Designing an antibody Fv against a Lactobacillus S-layer domain protein

The target is an S-layer protein C-terminal domain-containing protein from Lactobacillus, possibly a single domain of it. Its site is mostly loops, rich in arginine and lysine, with tyrosines and leucines among them.

Target sequence: MVYPETVRLTDGVLAYKLTDNQYVLAANIDGTLRKLKHNAYVYQTGSKRANHRLLRKGRYIRTYGAPYQFKNGKLYYRIGGPKKQYVKVRNFK

Starting Fv: VH: QVQLQESGGGLVQPRGSLKLSCAASGFTFSDYHMNWVRQAPGKGLEWVARIESEEDDYATYYADSVRDRFTISRDDSQSMLYLQMNNLKTEDTGIYYCVRITLEGGMDYWGQGTTLTVSS VL: DIQLTQSPSSLAVSAGEKVTMNCKSSQNLSDDPLFEDEDAWYRQKPGQSPKLLIYWASDRYSGVPDRFTGSGSGTDFTLTISSVQAEDLAVYYCKQSSPKDTFGGGTKLEIK

Structure prediction before any mutation:
Amino acid sequence: MVYPETVRLTDGVLAYKLTDNQYVLAANIDGTLRKLKHNAYVYQTGSKRANHRLLRKGRYIRTYGAPYQFKNGKLYYRIGGPKKQYVKVRNFK
Amino acid sequence: QVQLQESGGGLVQPRGSLKLSCAASGFTFSDYHMNWVRQAPGKGLEWVARIESEEDDYATYYADSVRDRFTISRDDSQSMLYLQMNNLKTEDTGIYYCVRITLEGGMDYWGQGTTLTVSS
Amino acid sequence: DIQLTQSPSSLAVSAGEKVTMNCKSSQNLSDDPLFEDEDAWYRQKPGQSPKLLIYWASDRYSGVPDRFTGSGSGTDFTLTISSVQAEDLAVYYCKQSSPKDTFGGGTKLEIK
Repeated sequence: MVYPETVRLTDGVLAYKLTDNQYVLAANIDGTLRKLKHNAYVYQTGSKRANHRLLRKGRYIRTYGAPYQFKNGKLYYRIGGPKKQYVKVRNFK
Repeated sequence: QVQLQESGGGLVQPRGSLKLSCAASGFTFSDYHMNWVRQAPGKGLEWVARIESEEDDYATYYADSVRDRFTISRDDSQSMLYLQMNNLKTEDTGIYYCVRITLEGGMDYWGQGTTLTVSS
Repeated sequence: DIQLTQSPSSLAVSAGEKVTMNCKSSQNLSDDPLFEDEDAWYRQKPGQSPKLLIYWASDRYSGVPDRFTGSGSGTDFTLTISSVQAEDLAVYYCKQSSPKDTFGGGTKLEIK
């Protein structure tokens, strides 16, 4: 069960309380709107494209959680709801 | 200014091979995706192949008509684009353009083209 | 793979007239709101390399005159030339970038 309100953990990070001893980071639930500074491809897993289409520069894209590093050494943000889709972090810089 | 200059075209027999080159200048070559687009005599444009920038891991894509016969490659240190063409067919005859894709997403600079003729 | 059908294949008009040409995609690419249509239009004058006119369906490339307007979405895209000039004698190609780059067959515009 996710509580409707966030709590601040000892490191200052916001989280939802599941139980007395279990938390989930708010960034993993609510996401963060980030503006693309470059056109961006969407990846399915690792370096494999989810499709061949571009997300256009200037769009706001909601990302979830911290950057994830695939085996190619590059950093990605997760986007999308139930489908795991990733966009390279460099496209937001 | 941006310049793209193709070379290496010529007359080749069917099943022969030829390598096209494109010298690029006036921009940071490694930042851009590059294409080959061809045009048969009296016909329309046909996309042939793309090689993506260093940032996109140099991914390559091919039209079905050339897949397994053509290989696109690049040398960013020399700002060169290449197209190795093997097992050539008469339908490969045409003008081959070296093409840059703008960072905003479009084929904004085209070379003057180099002509390939495949005939017996 | 996407097929792009352009119409008409050719037309002739007088200078100053309005011209509309169409590009129809075999697949609807507006099925996902995260993605925009990547339709583009190119002009190839006789003896010259193609030049970019329109990308992202409706955005004019730098230096392209206001008389060129791109529109449409999904499967149907249009290039309009509001007042044709003599230098507009060319073949016009539409292009889609997804899933692979594909050009239409072209529309030849002649000036009477």

Numbering runs sequentially along each chain, without an antibody scheme. All structures and outcomes here are computed, not measured, and real binding may differ. Each variant is built on the parent sequence, the best design so far.

Is predicted binding lower or higher after heavy-chain E52T with light-chain L29I? The CDR-H2 glutamate rests against and hydrogen-bonds to target Y41, and salt-bridges target R49. The CDR-L1 leucine's backbone hydrogen-bonds to target R53.

Prediction: Much lower. The variant cannot be placed reliably on the target. Losing the acid is a plausible cause, but neither swap is tested alone.

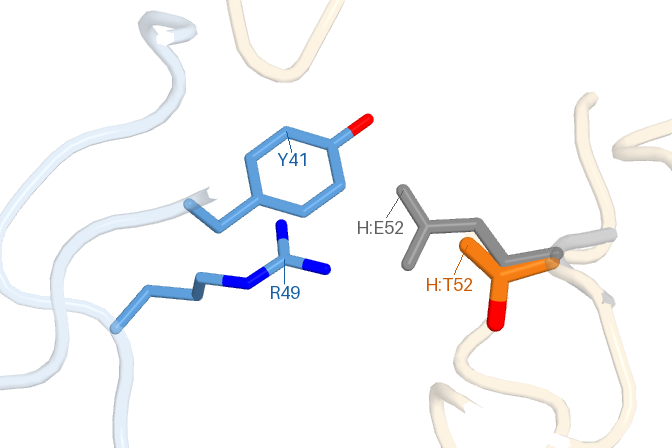
Heavy-chain E52T overlaid on the parent pose, with the old side chain gray, the new one orange, and target Y41 and R49 blue. Each close-up shows one of several predicted models, with close polar atoms joined by dashes; the text counts only contacts that most of the models share.

Is light-chain P33G expected to cost any binding? This CDR-L1 proline makes a backbone hydrogen bond to target R59.

Prediction: Yes, a great deal, and the binding position becomes uncertain. Glycine could make the same bond, so the loop probably depends on proline's rigidity.

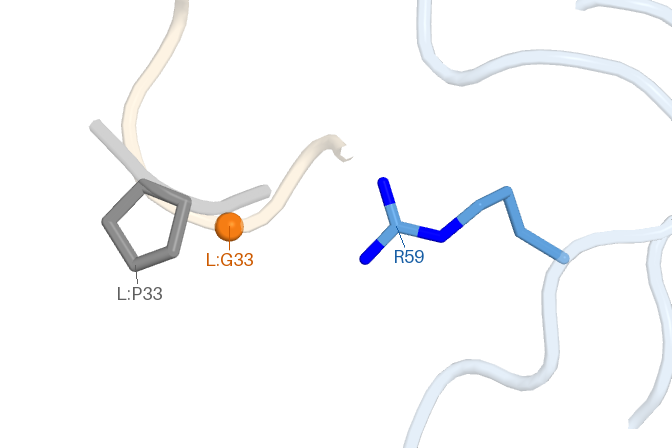
Light-chain P33G overlaid on the parent pose, with target R59.

Which is predicted to bind more strongly, heavy-chain E104Y or the parent sequence? The glutamate, in CDR-H3, hydrogen-bonds to target N39 through its backbone.

Prediction: The parent, by far. No dependable complex emerges for the variant. A bulky neutral ring may suit this basic surface less than an acid does.

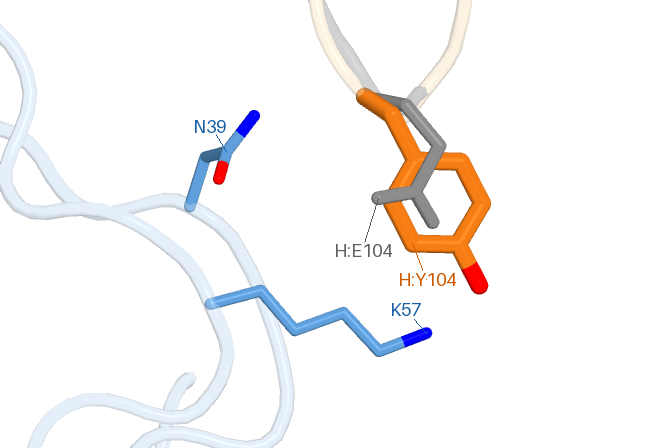
Heavy-chain E104Y overlaid on the parent pose, with target N39 and K57.

Is modelled binding lower or higher after heavy-chain L103N? This CDR-H3 leucine also makes a backbone hydrogen bond to target N39.

Prediction: Neither; it is essentially the same, and the parent stays. Asparagine keeps the backbone bond, which may explain the tolerance. Heavy-chain H33 gains contact with target Y41, while heavy-chain E104 loses its bond to target N39.

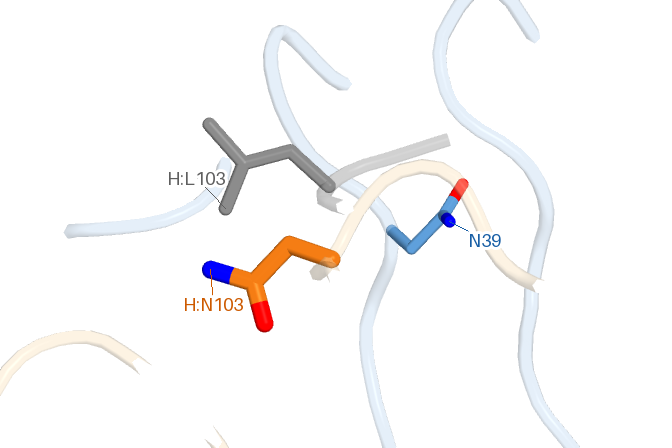
Heavy-chain L103N with target N39.

Do light-chain L34M and S97V together cost any predicted binding? The CDR-L1 leucine's backbone hydrogen-bonds to target R59, and the CDR-L3 serine only grazes target H52.

Prediction: Yes, much is lost, and the variant's placement is unreliable. The original contacts do not explain so large a drop.

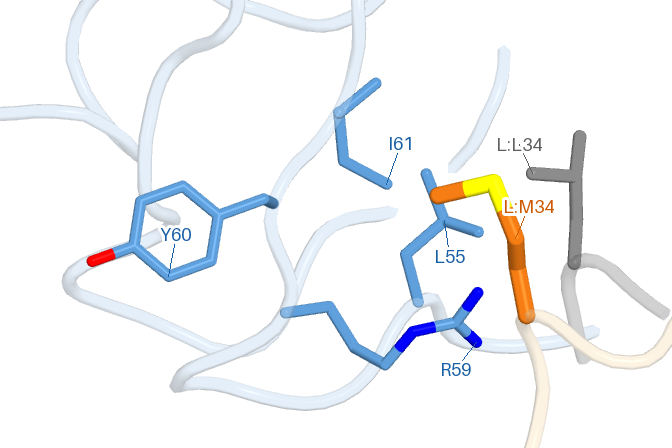
Light-chain L34M overlaid on the parent pose, with target L55, R59, Y60 and I61.

Which is expected to bind more strongly, heavy-chain D56L with light-chain L34F, or the parent sequence? The CDR-H2 aspartate lies against target Y41 and salt-bridges target K88. The light-chain leucine has its backbone bond to target R59.

Prediction: The parent, by a wide margin. The variant finds no convincing fit. Removing the lysine's charge partner could be responsible, as could crowding by the new ring.

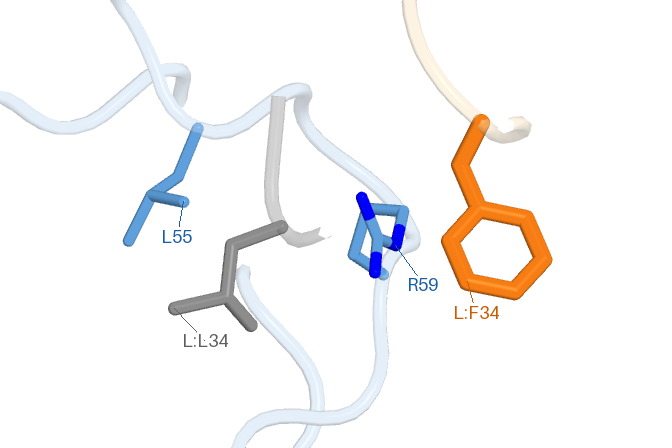
Light-chain L34F overlaid on the parent pose, with target L55 and R59.

Is computed binding lower or higher after light-chain D32S and F35N, both in CDR-L1? The aspartate brushes target R53, while the phenylalanine nestles against target V42, R53, L54 and L55.

Prediction: Far lower, with no trustworthy binding position. A small polar asparagine probably cannot replace the ring on this largely hydrophobic patch, though the lost charge may also matter.

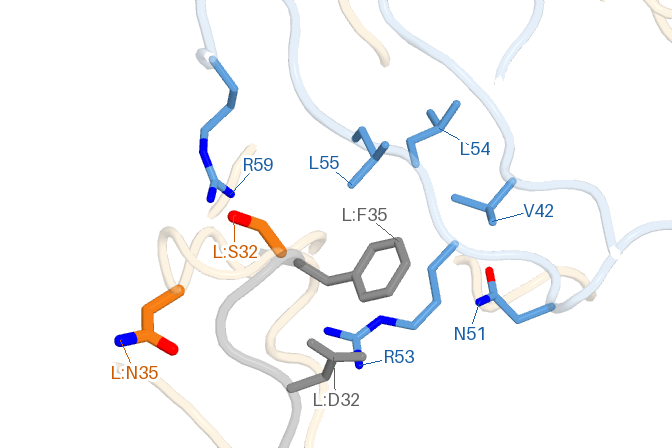
Light-chain F35N and D32S overlaid on the parent pose, with target residues including V42, R53, L54 and L55.

Is heavy-chain G105I expected to cost any binding? This CDR-H3 glycine makes only glancing contact with target N39.

Prediction: No, it gains binding, and the variant becomes the parent sequence. Isoleucine has no lasting target contact itself, but heavy-chain L103 now settles against target N39, Y41 and L54, suggesting a reshaped or stiffened loop. Heavy-chain E52 gives up its packing against target Y41, and heavy-chain E104 its backbone bond to target N39.

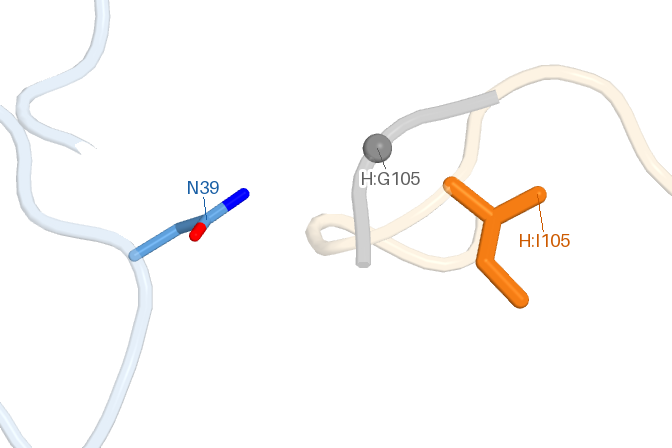
Heavy-chain G105I with target N39.

Which is predicted to bind more strongly, heavy-chain D56S or the parent sequence? In this parent, the aspartate touches target Y41, hydrogen-bonds to target Y43 and salt-bridges target K88.

Prediction: The parent, by far, and the variant's position is unresolved. Serine is short and neutral, so this lone swap suggests that the acid's charge or reach matters.

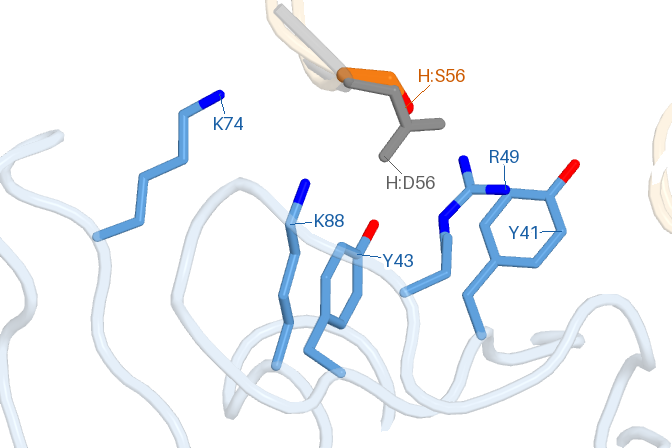
Heavy-chain D56S overlaid on the parent pose, with target Y41, Y43, R49, K74 and K88.

Is predicted binding lower or higher after heavy-chain E104R with light-chain D59Q? The glutamate now leans on target N39, and the CDR-L2 aspartate salt-bridges target R56.

Prediction: Much lower, without a reliable complex. Removing acids and adding an arginine probably works against the site's positive charge, though each swap's share is unknown.

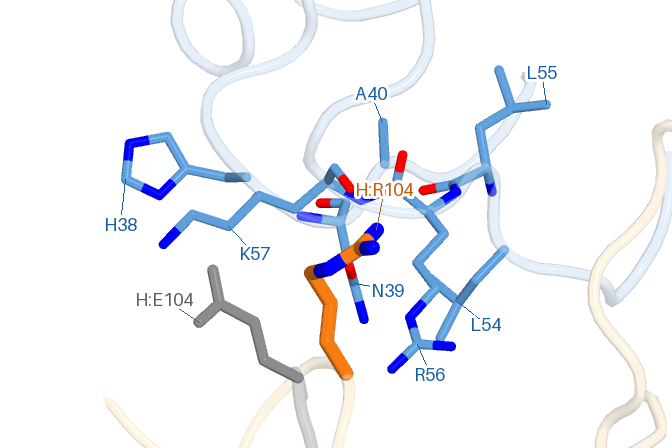
Heavy-chain E104R overlaid on the parent pose, with target residues including N39, R56 and K57.

Does heavy-chain L103F cost any modelled binding? The leucine sits against target N39, Y41 and L54, with a backbone hydrogen bond to that asparagine.

Prediction: Yes, binding weakens. Phenylalanine keeps these contacts, and heavy-chain E52 again rests against target Y41, so the contacts do not explain the loss. The larger ring may simply fit less well.

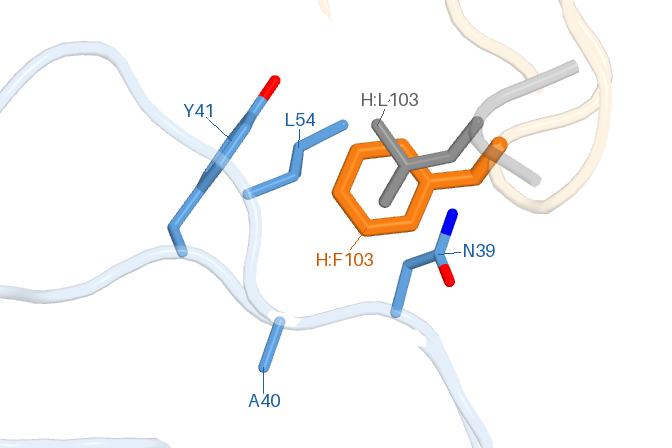
Heavy-chain L103F with target N39, A40, Y41 and L54.

Which is expected to bind more strongly, heavy-chain D56E or the parent sequence? The aspartate's partners remain target Y41, Y43 and K88.

Prediction: The variant appears stronger and becomes the parent sequence. Glutamate keeps those interactions and adds a salt bridge to target R49. The same charge on a longer side chain probably reaches the surrounding basic residues more easily.

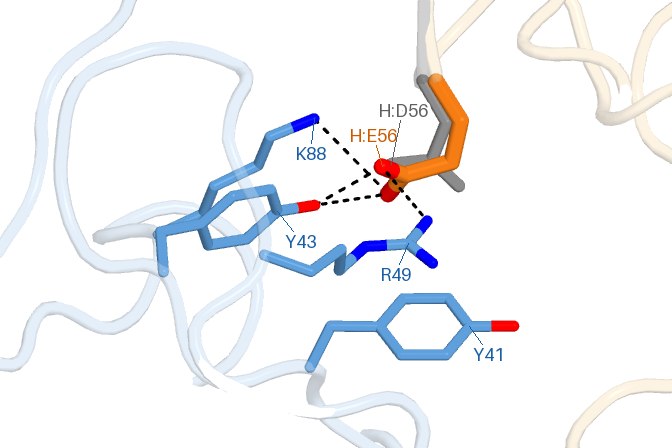
Heavy-chain D56E with target Y41, Y43, R49 and K88.

Is computed binding lower or higher after light-chain E36D and S98T? The CDR-L1 glutamate lies along target R56 and salt-bridges both it and target R59. The CDR-L3 serine touches target R53.

Prediction: Neither; binding holds about level, and the parent is kept. Aspartate retains the bridge to target R59 but loses target R56, while threonine still touches target R53. Light-chain D59, another partner of target R56, may cushion the loss.

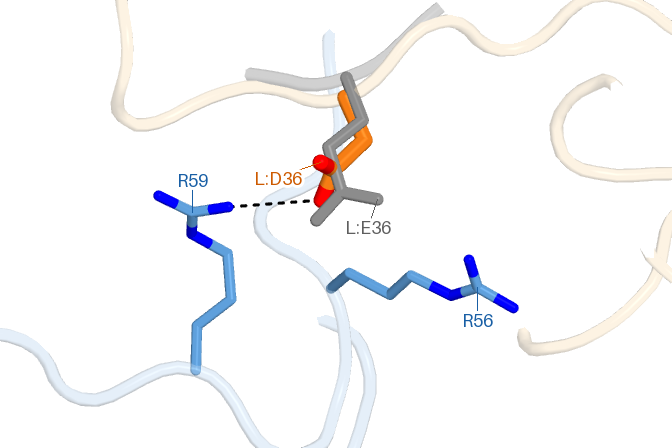
Light-chain E36D with target R56 and R59.

Are heavy-chain T102D and light-chain A57V expected to cost any binding? Neither the CDR-H3 threonine nor the CDR-L2 alanine consistently touches the target.

Prediction: No, binding improves, and both swaps enter the parent sequence. The new residues also lack steady target contacts. Heavy-chain E104 trades contact with target N39 for a salt bridge to target K57, and heavy-chain L103 loses its packing against target N39 and L54. An indirect shift in CDR-H3 seems likely, but neither swap can be credited alone.

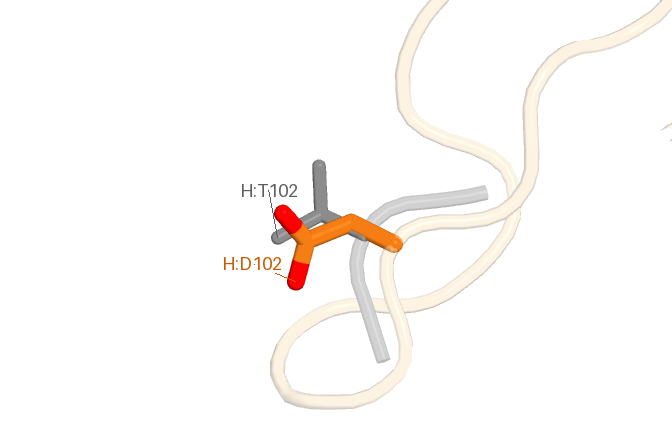
Heavy-chain T102D, with no target residue near enough to draw.

Which is predicted to bind more strongly, heavy-chain E52T with heavy-chain D57E, or the parent sequence? The original CDR-H2 acids salt-bridge target R49 and K74, respectively.

Prediction: The parent, by a large margin. Threonine makes no stable target contact, and the new glutamate hydrogen-bonds to target S47 instead. The lost bridges probably outweigh any relief from heavy-chain R50 no longer sitting near the like-charged target R49.

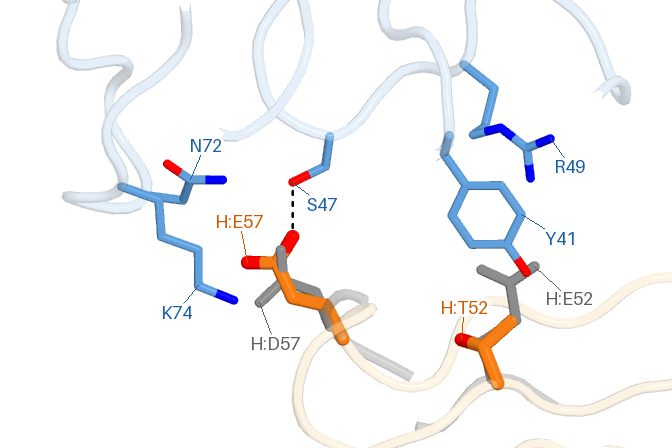
Heavy-chain D57E and E52T with target Y41, S47, R49, N72 and K74.

The best design overall carries heavy-chain D56E, T102D and G105I with light-chain A57V. It is predicted to bind far better than the starting Fv, with moderate confidence in the modelled interface.

Final Fv: VH: QVQLQESGGGLVQPRGSLKLSCAASGFTFSDYHMNWVRQAPGKGLEWVARIESEEEDYATYYADSVRDRFTISRDDSQSMLYLQMNNLKTEDTGIYYCVRIDLEIGMDYWGQGTTLTVSS VL: DIQLTQSPSSLAVSAGEKVTMNCKSSQNLSDDPLFEDEDAWYRQKPGQSPKLLIYWVSDRYSGVPDRFTGSGSGTDFTLTISSVQAEDLAVYYCKQSSPKDTFGGGTKLEIK

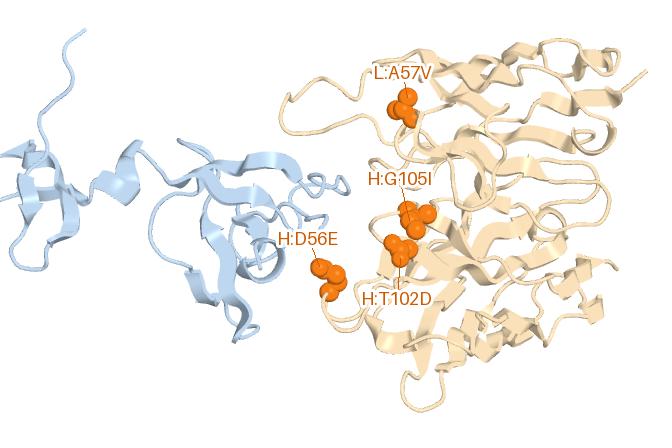
The whole final complex, with the target pale blue, the binder pale orange and side chains changed from the start as orange spheres.

What does this target want from a binder? The predictions favor acids facing its basic residues. In the final model, heavy-chain E52 pairs with target R49, heavy-chain E55 with target K74, K88 and R90, and heavy-chain D57 with target K74. Heavy-chain position 56 fares best as glutamate, meeting target Y41, Y43 and K88, although its bridge to target R49 does not persist. Heavy-chain E104 reaches target K57, and light-chain E36 and D59 share target R56.

Among these charges, the predictions favor aromatic light-chain F35 against target V42, L54 and L55, proline at light-chain 33, and leucine over phenylalanine at heavy-chain 103, beside target Y41. Isoleucine at heavy-chain 105 appears to help indirectly. The predictions argue against making the interface acids neutral or basic, loosening CDR-L1 with glycine and, on the evidence of a paired swap, replacing that loop's phenylalanine with a small polar residue.